# Binding the PDZ domain of Partitioning defective 3 homolog

A proline, one rigid ring in a glycine-rich loop, was the most distinctive residue of this site. The target was a PDZ domain of human Partitioning defective 3 homolog, and the binder was a helical minibinder of 88 residues.

Target sequence: MVKLVEVPNDGGPLGIHVVPFSARGGRTLGLLVKRLEKGGKAEHENLFRENDCIVRINDGDLRNRRFEQAQHMFRQAMRTPIIWFHVVP

Starting design: EEEEEEEEEEEDEKLDEEEKIRLMVRLSRRLKKKRSRRIMRRIFRLAKRLEERFEDDEEVNEAFFFAAFGVKEEIIEFAELLERRLQQ

Predicted starting complex, target first:
Amino acid sequence: MVKLVEVPNDGGPLGIHVVPFSARGGRTLGLLVKRLEKGGKAEHENLFRENDCIVRINDGDLRNRRFEQAQHMFRQAMRTPIIWFHVVP
Amino acid sequence: EEEEEEEEEEEDEKLDEEEKIRLMVRLSRRLKKKRSRRIMRRIFRLAKRLEERFEDDEEVNEAFFFAAFGVKEEIIEFAELLERRLQQ
Repeated sequence: MVKLVEVPNDGGPLGIHVVPFSARGGRTLGLLVKRLEKGGKAEHENLFRENDCIVRINDGDLRNRRFEQAQHMFRQAMRTPIIWFHVVP
Repeated sequence: EEEEEEEEEEEDEKLDEEEKIRLMVRLSRRLKKKRSRRIMRRIFRLAKRLEERFEDDEEVNEAFFFAAFGVKEEIIEFAELLERRLQQ
């Protein structure tokens, strides 16, 4: 089941460590939340849990994208006042 | 406190790209000694101003991506990467 996470873009880091979760051929299936920084935004606001997988950022689906495309999609999202993450727990 | 950050933003925007990167490195060294959300925000704002400068550099783009999700270590590593780019 997909969880929707709303994050106001207030100019601070989210406080999560992510790694690419990749399929064969180097295509991204999503970004795996590997850990949360203690006292960080994500932990304090309960935005993410360890092993959550981010699969969409705003209107951009990360699945079947190259990692470079995922980076560009995130950079575009950083220009918006609110970032919406779609997450598979 | 809010006025001090607003003044910092105005002052930082006047810096050229090299000066911004050197400031980021100095701030990252302070971050190694003591965690500070204010310093991390300042580094991130500086990084956003440099985004277009390094748009074609895959290593910098990857480091910025991880810094934007950001734990302290990734922000420090990003600043150090940019310092190395100045030397090239």

Every structure and outcome here came from computation rather than an assay. Each candidate was made from the best design so far and compared with it.

## The binder's helical surfaces

The starting design had no reliably predicted position on the target, so its residues had no assignable contacts. The first candidate, E62R, reversed a charge in binder helix 4. For this variant, the predicted strength of binding persisted. Its placement stayed uncertain, and the change was dropped.

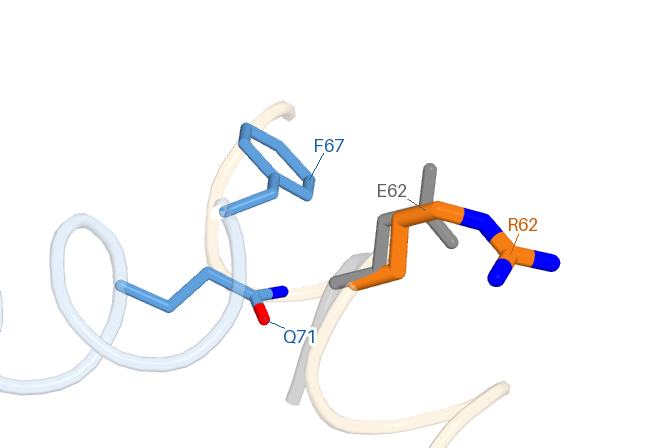
E62R near target Phe67 and Gln71, with the old side chain gray, the new one orange and target residues blue. Dashes in these pictures mark polar contacts in a single prediction; only those that persist from model to model count as bonds in the text.

Q87N shortened an amide side chain in binder helix 5. What it produced was unaltered predicted binding. The binder still had no settled position, and its Gln87 stayed.

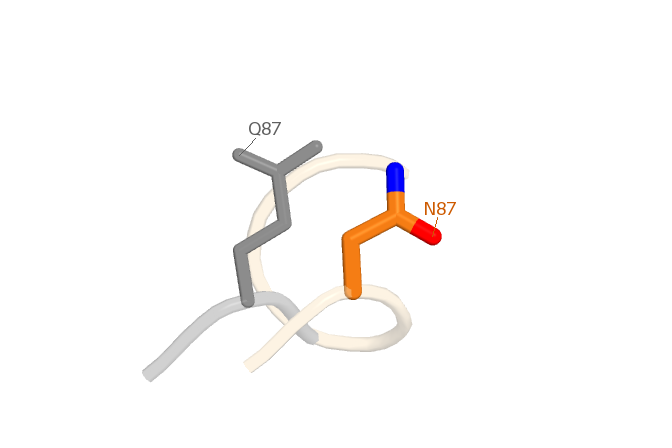
Q87N, with no target residue close enough to draw.

E52D shortened an acidic side chain in binder helix 3. The likely effect was that binding got neither stronger nor weaker. No dependable arrangement emerged, and the change was set aside.

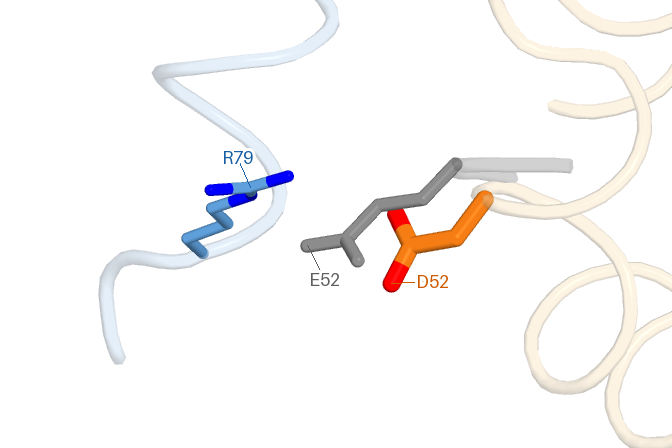
E52D near target Arg79.

K48Q removed a positive charge from the same helix. The computed call: no difference. The glutamine found no lasting partner on the target and was not kept.

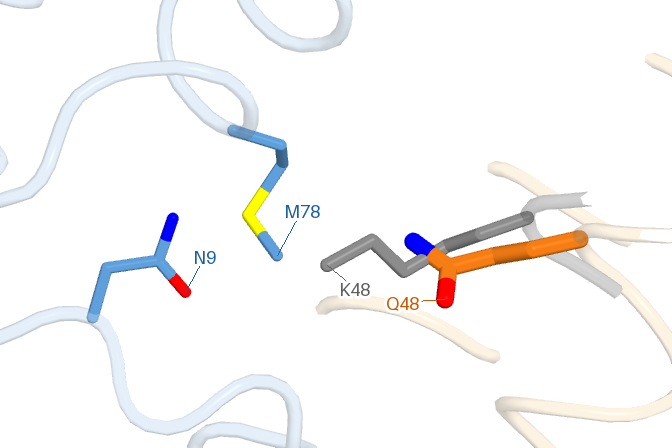
K48Q near target Asn9 and Met78.

## The glycine-rich loop and its surroundings

R37V/V71H/I75K altered binder helix 3, a loop and helix 5, respectively. Next to the best design so far, this candidate was predicted to bind worse. It was discarded, with no trustworthy contacts to explain the loss.

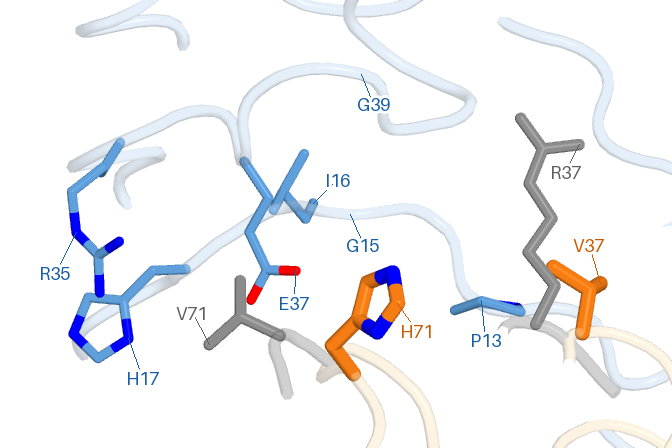
V71H and R37V with target residues including Pro13, His17 and Glu37.

F44L/E52D/A68G made three side chains smaller in binder helices 3 and 4. For this variant, the predicted strength of binding grew, and it became the best design so far. Binder Leu44 rested against target Gly12 and Pro13, while binder Gly68 grazed target Pro13, Leu14 and Phe74. Less bulk may have let the helices settle around the target loop. Binder Asp52 made no stable contact and had been neutral alone, but the other two changes were never separated.

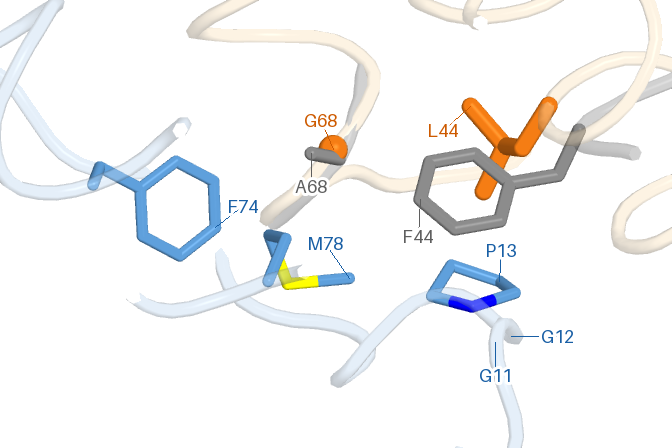
F44L and A68G with target residues including Gly12, Pro13 and Phe74.

V71G removed a binder loop side chain that lay against target Gly15, Ile16 and Glu37. What it produced was tighter predicted binding, and it was carried forward. Binder Gly71 made a backbone hydrogen bond to target Glu37, and binder Gly68 bonded backbone to backbone with target Leu14. Binder Phe64 and Phe65 reached target Met78 and Val18, respectively, although binder Phe66 left target Pro20. Binder Glu73 also escaped the like charge of target Glu37. The valine had probably kept helix 4 from seating closely.

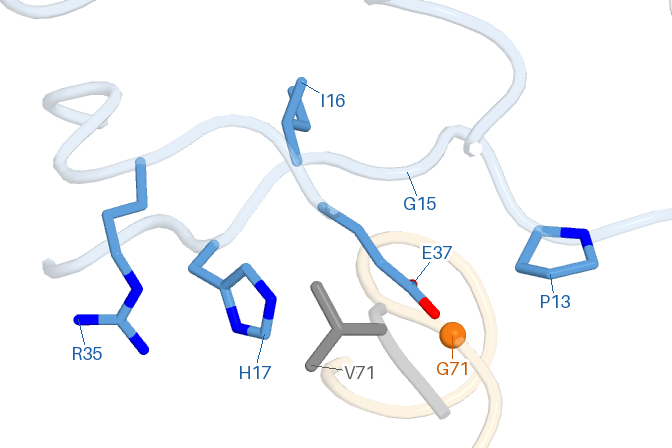
V71G with target residues including Gly15, Ile16 and Glu37.

E62L/E74D/I75P changed three contacting residues. Binder Glu62 had leaned on target Phe67, binder Glu74 had hydrogen-bonded to target His17 near the like-charged Glu37, and binder Ile75 had covered target Pro13. The likely effect was that binding got much weaker. The candidate could no longer be placed reliably and was rejected. Proline may have disrupted helix 5, but no variant isolated it.

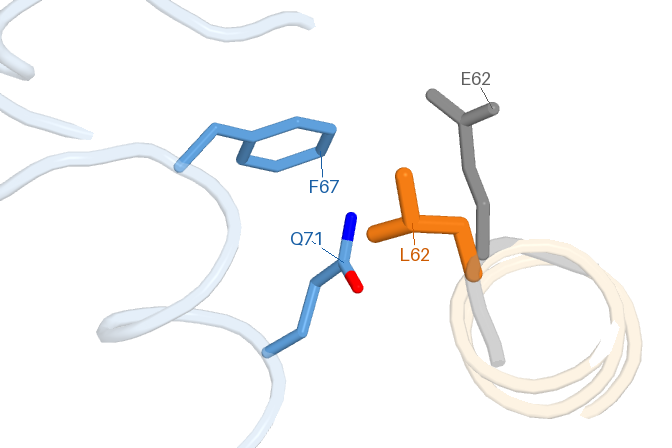
E62L overlaid on the earlier design's pose, with target Phe67 and Gln71.

## The hydrophobic pocket and its rim

F69E put an acid into binder helix 4. The old ring had nestled among target Leu14, Ile16, Val18, Leu31, Phe74 and Phe85, while its backbone bonded to those of target Leu14, Gly15 and Ile16. The computed call: far worse. The defined binding arrangement vanished, probably because burying a charge among nonpolar side chains is costly. The change was dropped.

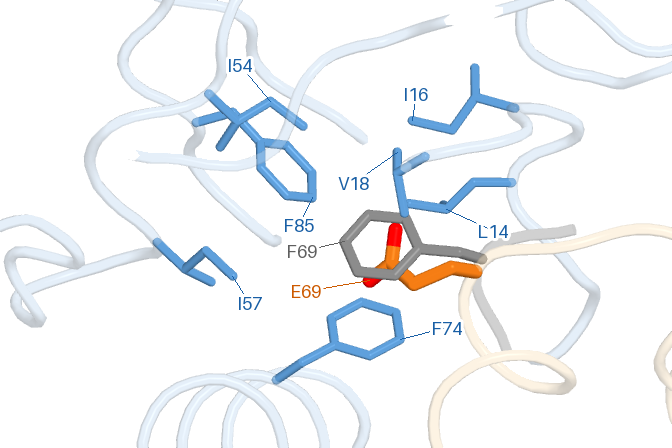
F69E overlaid on the earlier design's pose, with target residues including Leu14, Ile16 and Phe74.

E9A trimmed a glutamate in binder helix 1 that had no regular target partner. Next to the best design so far, the variant was predicted to bind equally well. The alanine also stayed out of the interface and was not kept.

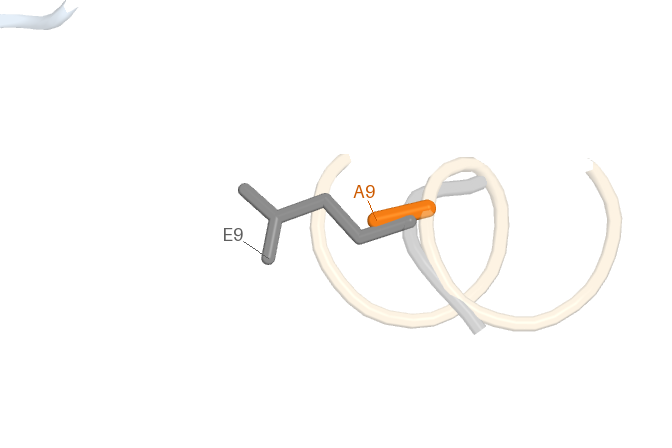
E9A, with no target residue close enough to draw.

R35K replaced a binder loop arginine that formed a salt bridge with target Glu37. The predicted strength of binding persisted. Lysine kept the bridge and added a hydrogen bond to the backbone of target Lys38, suggesting that either positive side chain could serve. The arginine stayed.

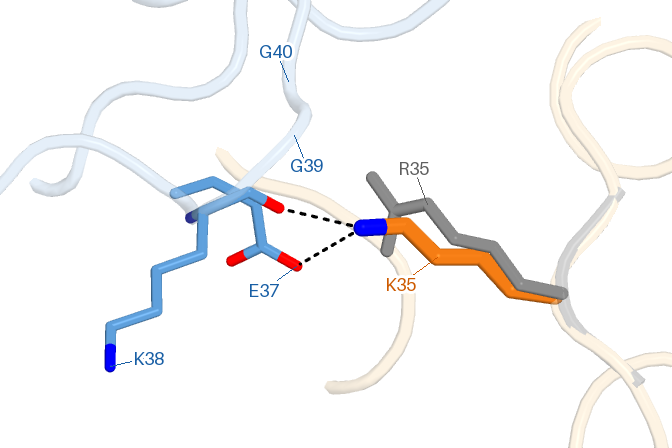
R35K with target Glu37, Lys38, Gly39 and Gly40.

F69T exchanged the binder's pocket-filling ring for a small, branched, uncharged side chain. What it produced was much tighter predicted binding, and it was adopted. Binder Thr69 retained backbone bonds to target Gly15 and Ile16 but packed only against target Phe74. Binder Lys48 and Asn61 gained backbone hydrogen bonds to target Arg79 and Arg75, respectively, while binder Glu62 left target Phe67. Threonine may have allowed a better fit along the target helix without burying a charge as glutamate would. The ring's extensive contacts had not made it the best occupant.

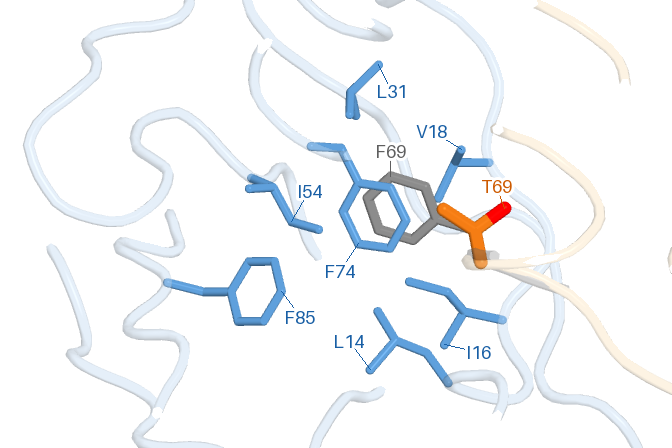
F69T with target residues including Leu14, Ile16 and Phe74.

## The target helix and the edges of the site

R37A/R41G/N61M/F64W touched both sides of the site. Binder Arg37 had formed a salt bridge with target Asp10, bonded to the backbone of target Pro13 and lain against target Gly12 and Lys41. Binder Arg41 had rested on target Asp10 and Gly11. Binder Asn61 and Phe64 had met target Arg75, with the ring also reaching target Met78.

The likely effect was that binding got weaker, and the candidate was discarded. Binder Ala37 and Gly41 largely let go of the loop. Binder Met61 preserved the old contacts, but Trp64 missed target Met78, and binder Glu51 lost its bridge to target Arg75. Any of these losses could have contributed.

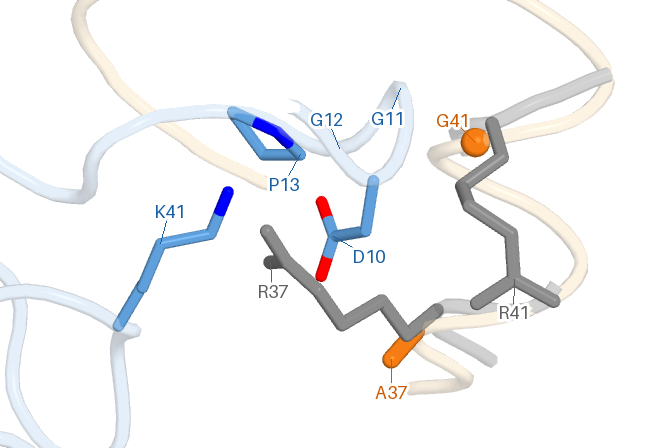
R37A and R41G with target residues including Asp10, Pro13 and Lys41.

K48L replaced a lysine in binder helix 3 whose backbone bonded to target Arg79. The computed call: no difference. Leucine kept that bond and settled against target Met78 and Arg79. However, binder Glu51 and Asn61 lost polar links to target Arg75, as did binder Glu62 to target Gln71. Gains and losses perhaps cancelled, and the candidate was set aside.

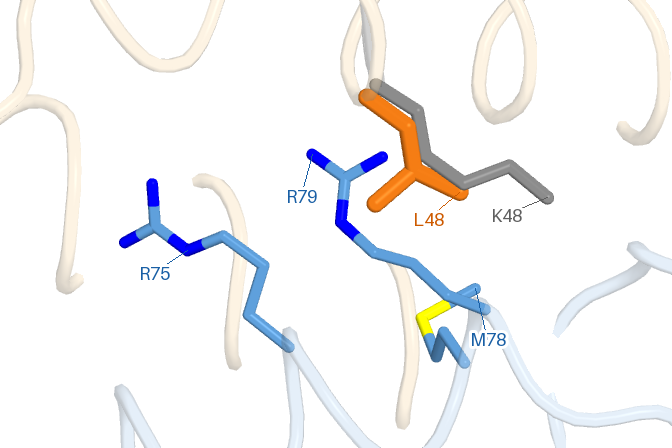
K48L with target Arg75, Met78 and Arg79.

E6A/N61Q/F66Y changed binder Glu6, which lay outside the interface, along with binder Asn61 and Phe66, which contacted target Arg75 and Phe67, respectively. Next to the best design so far, it was predicted to bind equally well. Binder Gln61 added a hydrogen bond to target Arg75, and the tyrosine packed as the phenylalanine had. The extra bond apparently added little, and none of the changes was kept.

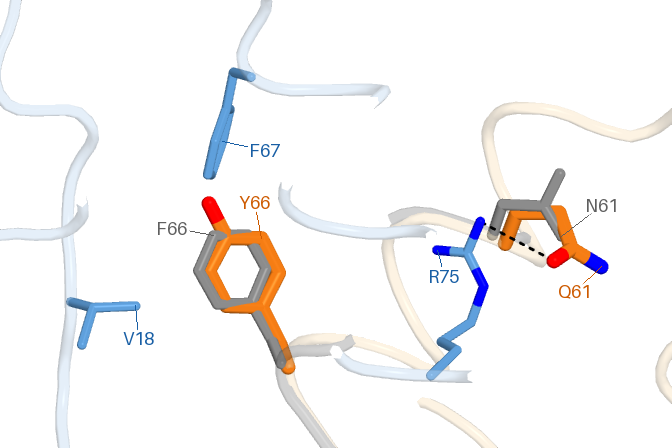
N61Q and F66Y with target Val18, Phe67 and Arg75.

K48L/E51A/N61Q/E62R reworked the face opposite the target helix. Binder Glu51 had formed salt bridges with target Arg75 and Arg79, and binder Lys48, Asn61 and Glu62 had hydrogen-bonded to target Arg79, Arg75 and Gln71, respectively. For this variant, the predicted strength of binding grew, and all four changes were carried forward.

Binder Leu48 lay across target Arg75, Met78 and Arg79, binder Gln61 bonded to target Arg75, and binder Arg62 rested on target Gln71. Binder Ala51 only brushed target Arg75, but binder Asp52 now bridged both target arginines, and binder Glu55 paired with target Arg75. Binder Glu74 lost its bond to target His17. Passing the salt bridges to neighbouring acids may have let leucine packing and charge pairing coexist, although no single change could be credited.

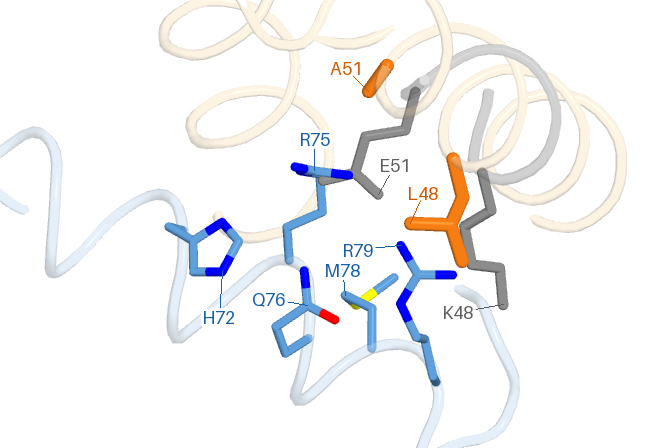
K48L and E51A with target residues including Arg75, Met78 and Arg79.

## The binder's body and nonpolar face

M24A/S28A/L81V shrank residues in binder helices 2 and 5, none in sustained contact with the target. What it produced was unaltered predicted binding, and it was not kept. The new side chains also stayed clear. Binder Phe64 and Thr69 gained packing on target Phe74 and Leu14, respectively, while binder Arg37 released target Asp10, Gly12 and Pro13, suggesting that those loop contacts were replaceable.

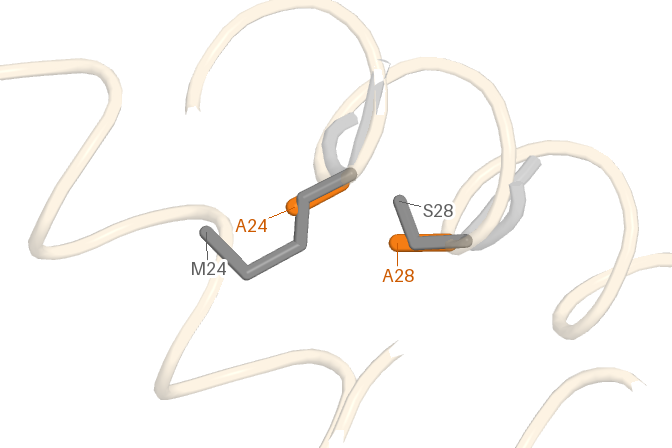
M24A and S28A, with no target residue close enough to draw.

L44V/F64Q/F65A/G71V altered the binder's nonpolar face. Its Leu44 had covered target Gly12 and Pro13, and its Gly71 had skimmed that proline. Its Phe64 had met target Arg75 and Met78, and its Phe65 had sat among target Val18, Leu31, Phe67, Gln71 and Phe74. The likely effect was that binding got much weaker. No reliable placement remained, and the candidate was rejected. Lost packing and the return of the previously disfavored valine probably contributed, in unknown shares.

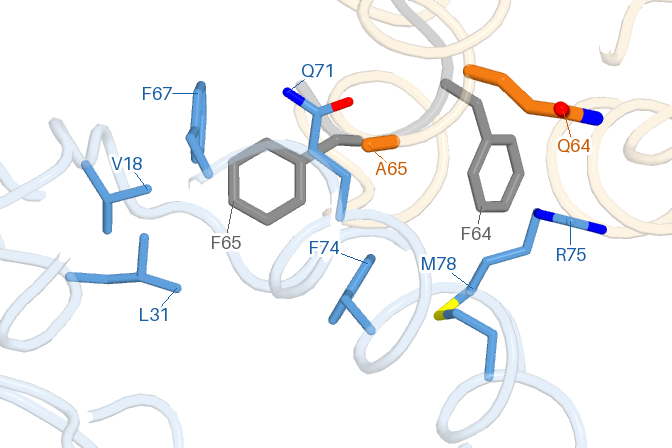
F65A and F64Q overlaid on the earlier design's pose, with target residues including Val18, Phe74 and Met78.

## The whole interface

The overall best design was F44L/K48L/E51A/E52D/N61Q/E62R/A68G/F69T/V71G. It had a confidently modelled interface and was predicted to bind far better than the start.

Final design: EEEEEEEEEEEDEKLDEEEKIRLMVRLSRRLKKKRSRRIMRRILRLALRLADRFEDDEEVQRAFFFAGTGGKEEIIEFAELLERRLQQ

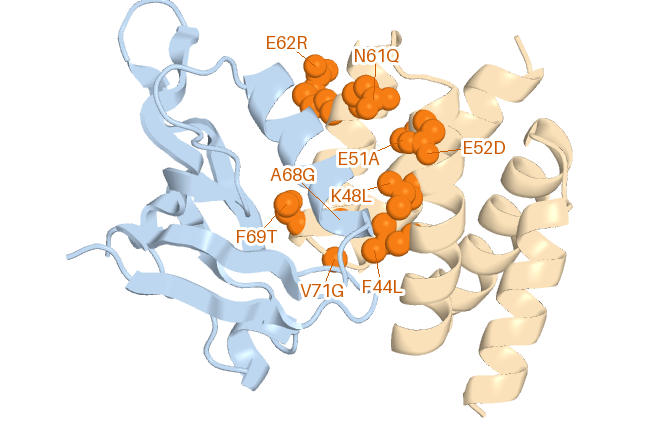
The final complex, with the target pale blue, the binder pale orange and side chains differing from the start as orange spheres.

The predictions favored small residues where the binder's backbone met target Leu14, Gly15 and Ile16: glycine at binder position 68, uncharged threonine at 69 and glycine nearby at 71. The latter two had the clearest support, each having been tested alone.

Around this centre, they favored nonpolar side chains, with binder Leu44 and Ile75 on target Pro13, binder Phe65 between the target's strands and helix, and binder Leu48 and Phe64 on target Met78. Acids at binder positions 52 and 55 complemented target Arg75 and Arg79, while binder Arg37 and Arg41 lay by target Asp10. These preferences rested on modelled contacts and grouped changes.

The predictions argued against an acid or a bulky ring at binder position 69 and valine at 71. Less certainly, they also disfavored proline at 75 and the removal of the aromatic pair at 64 and 65.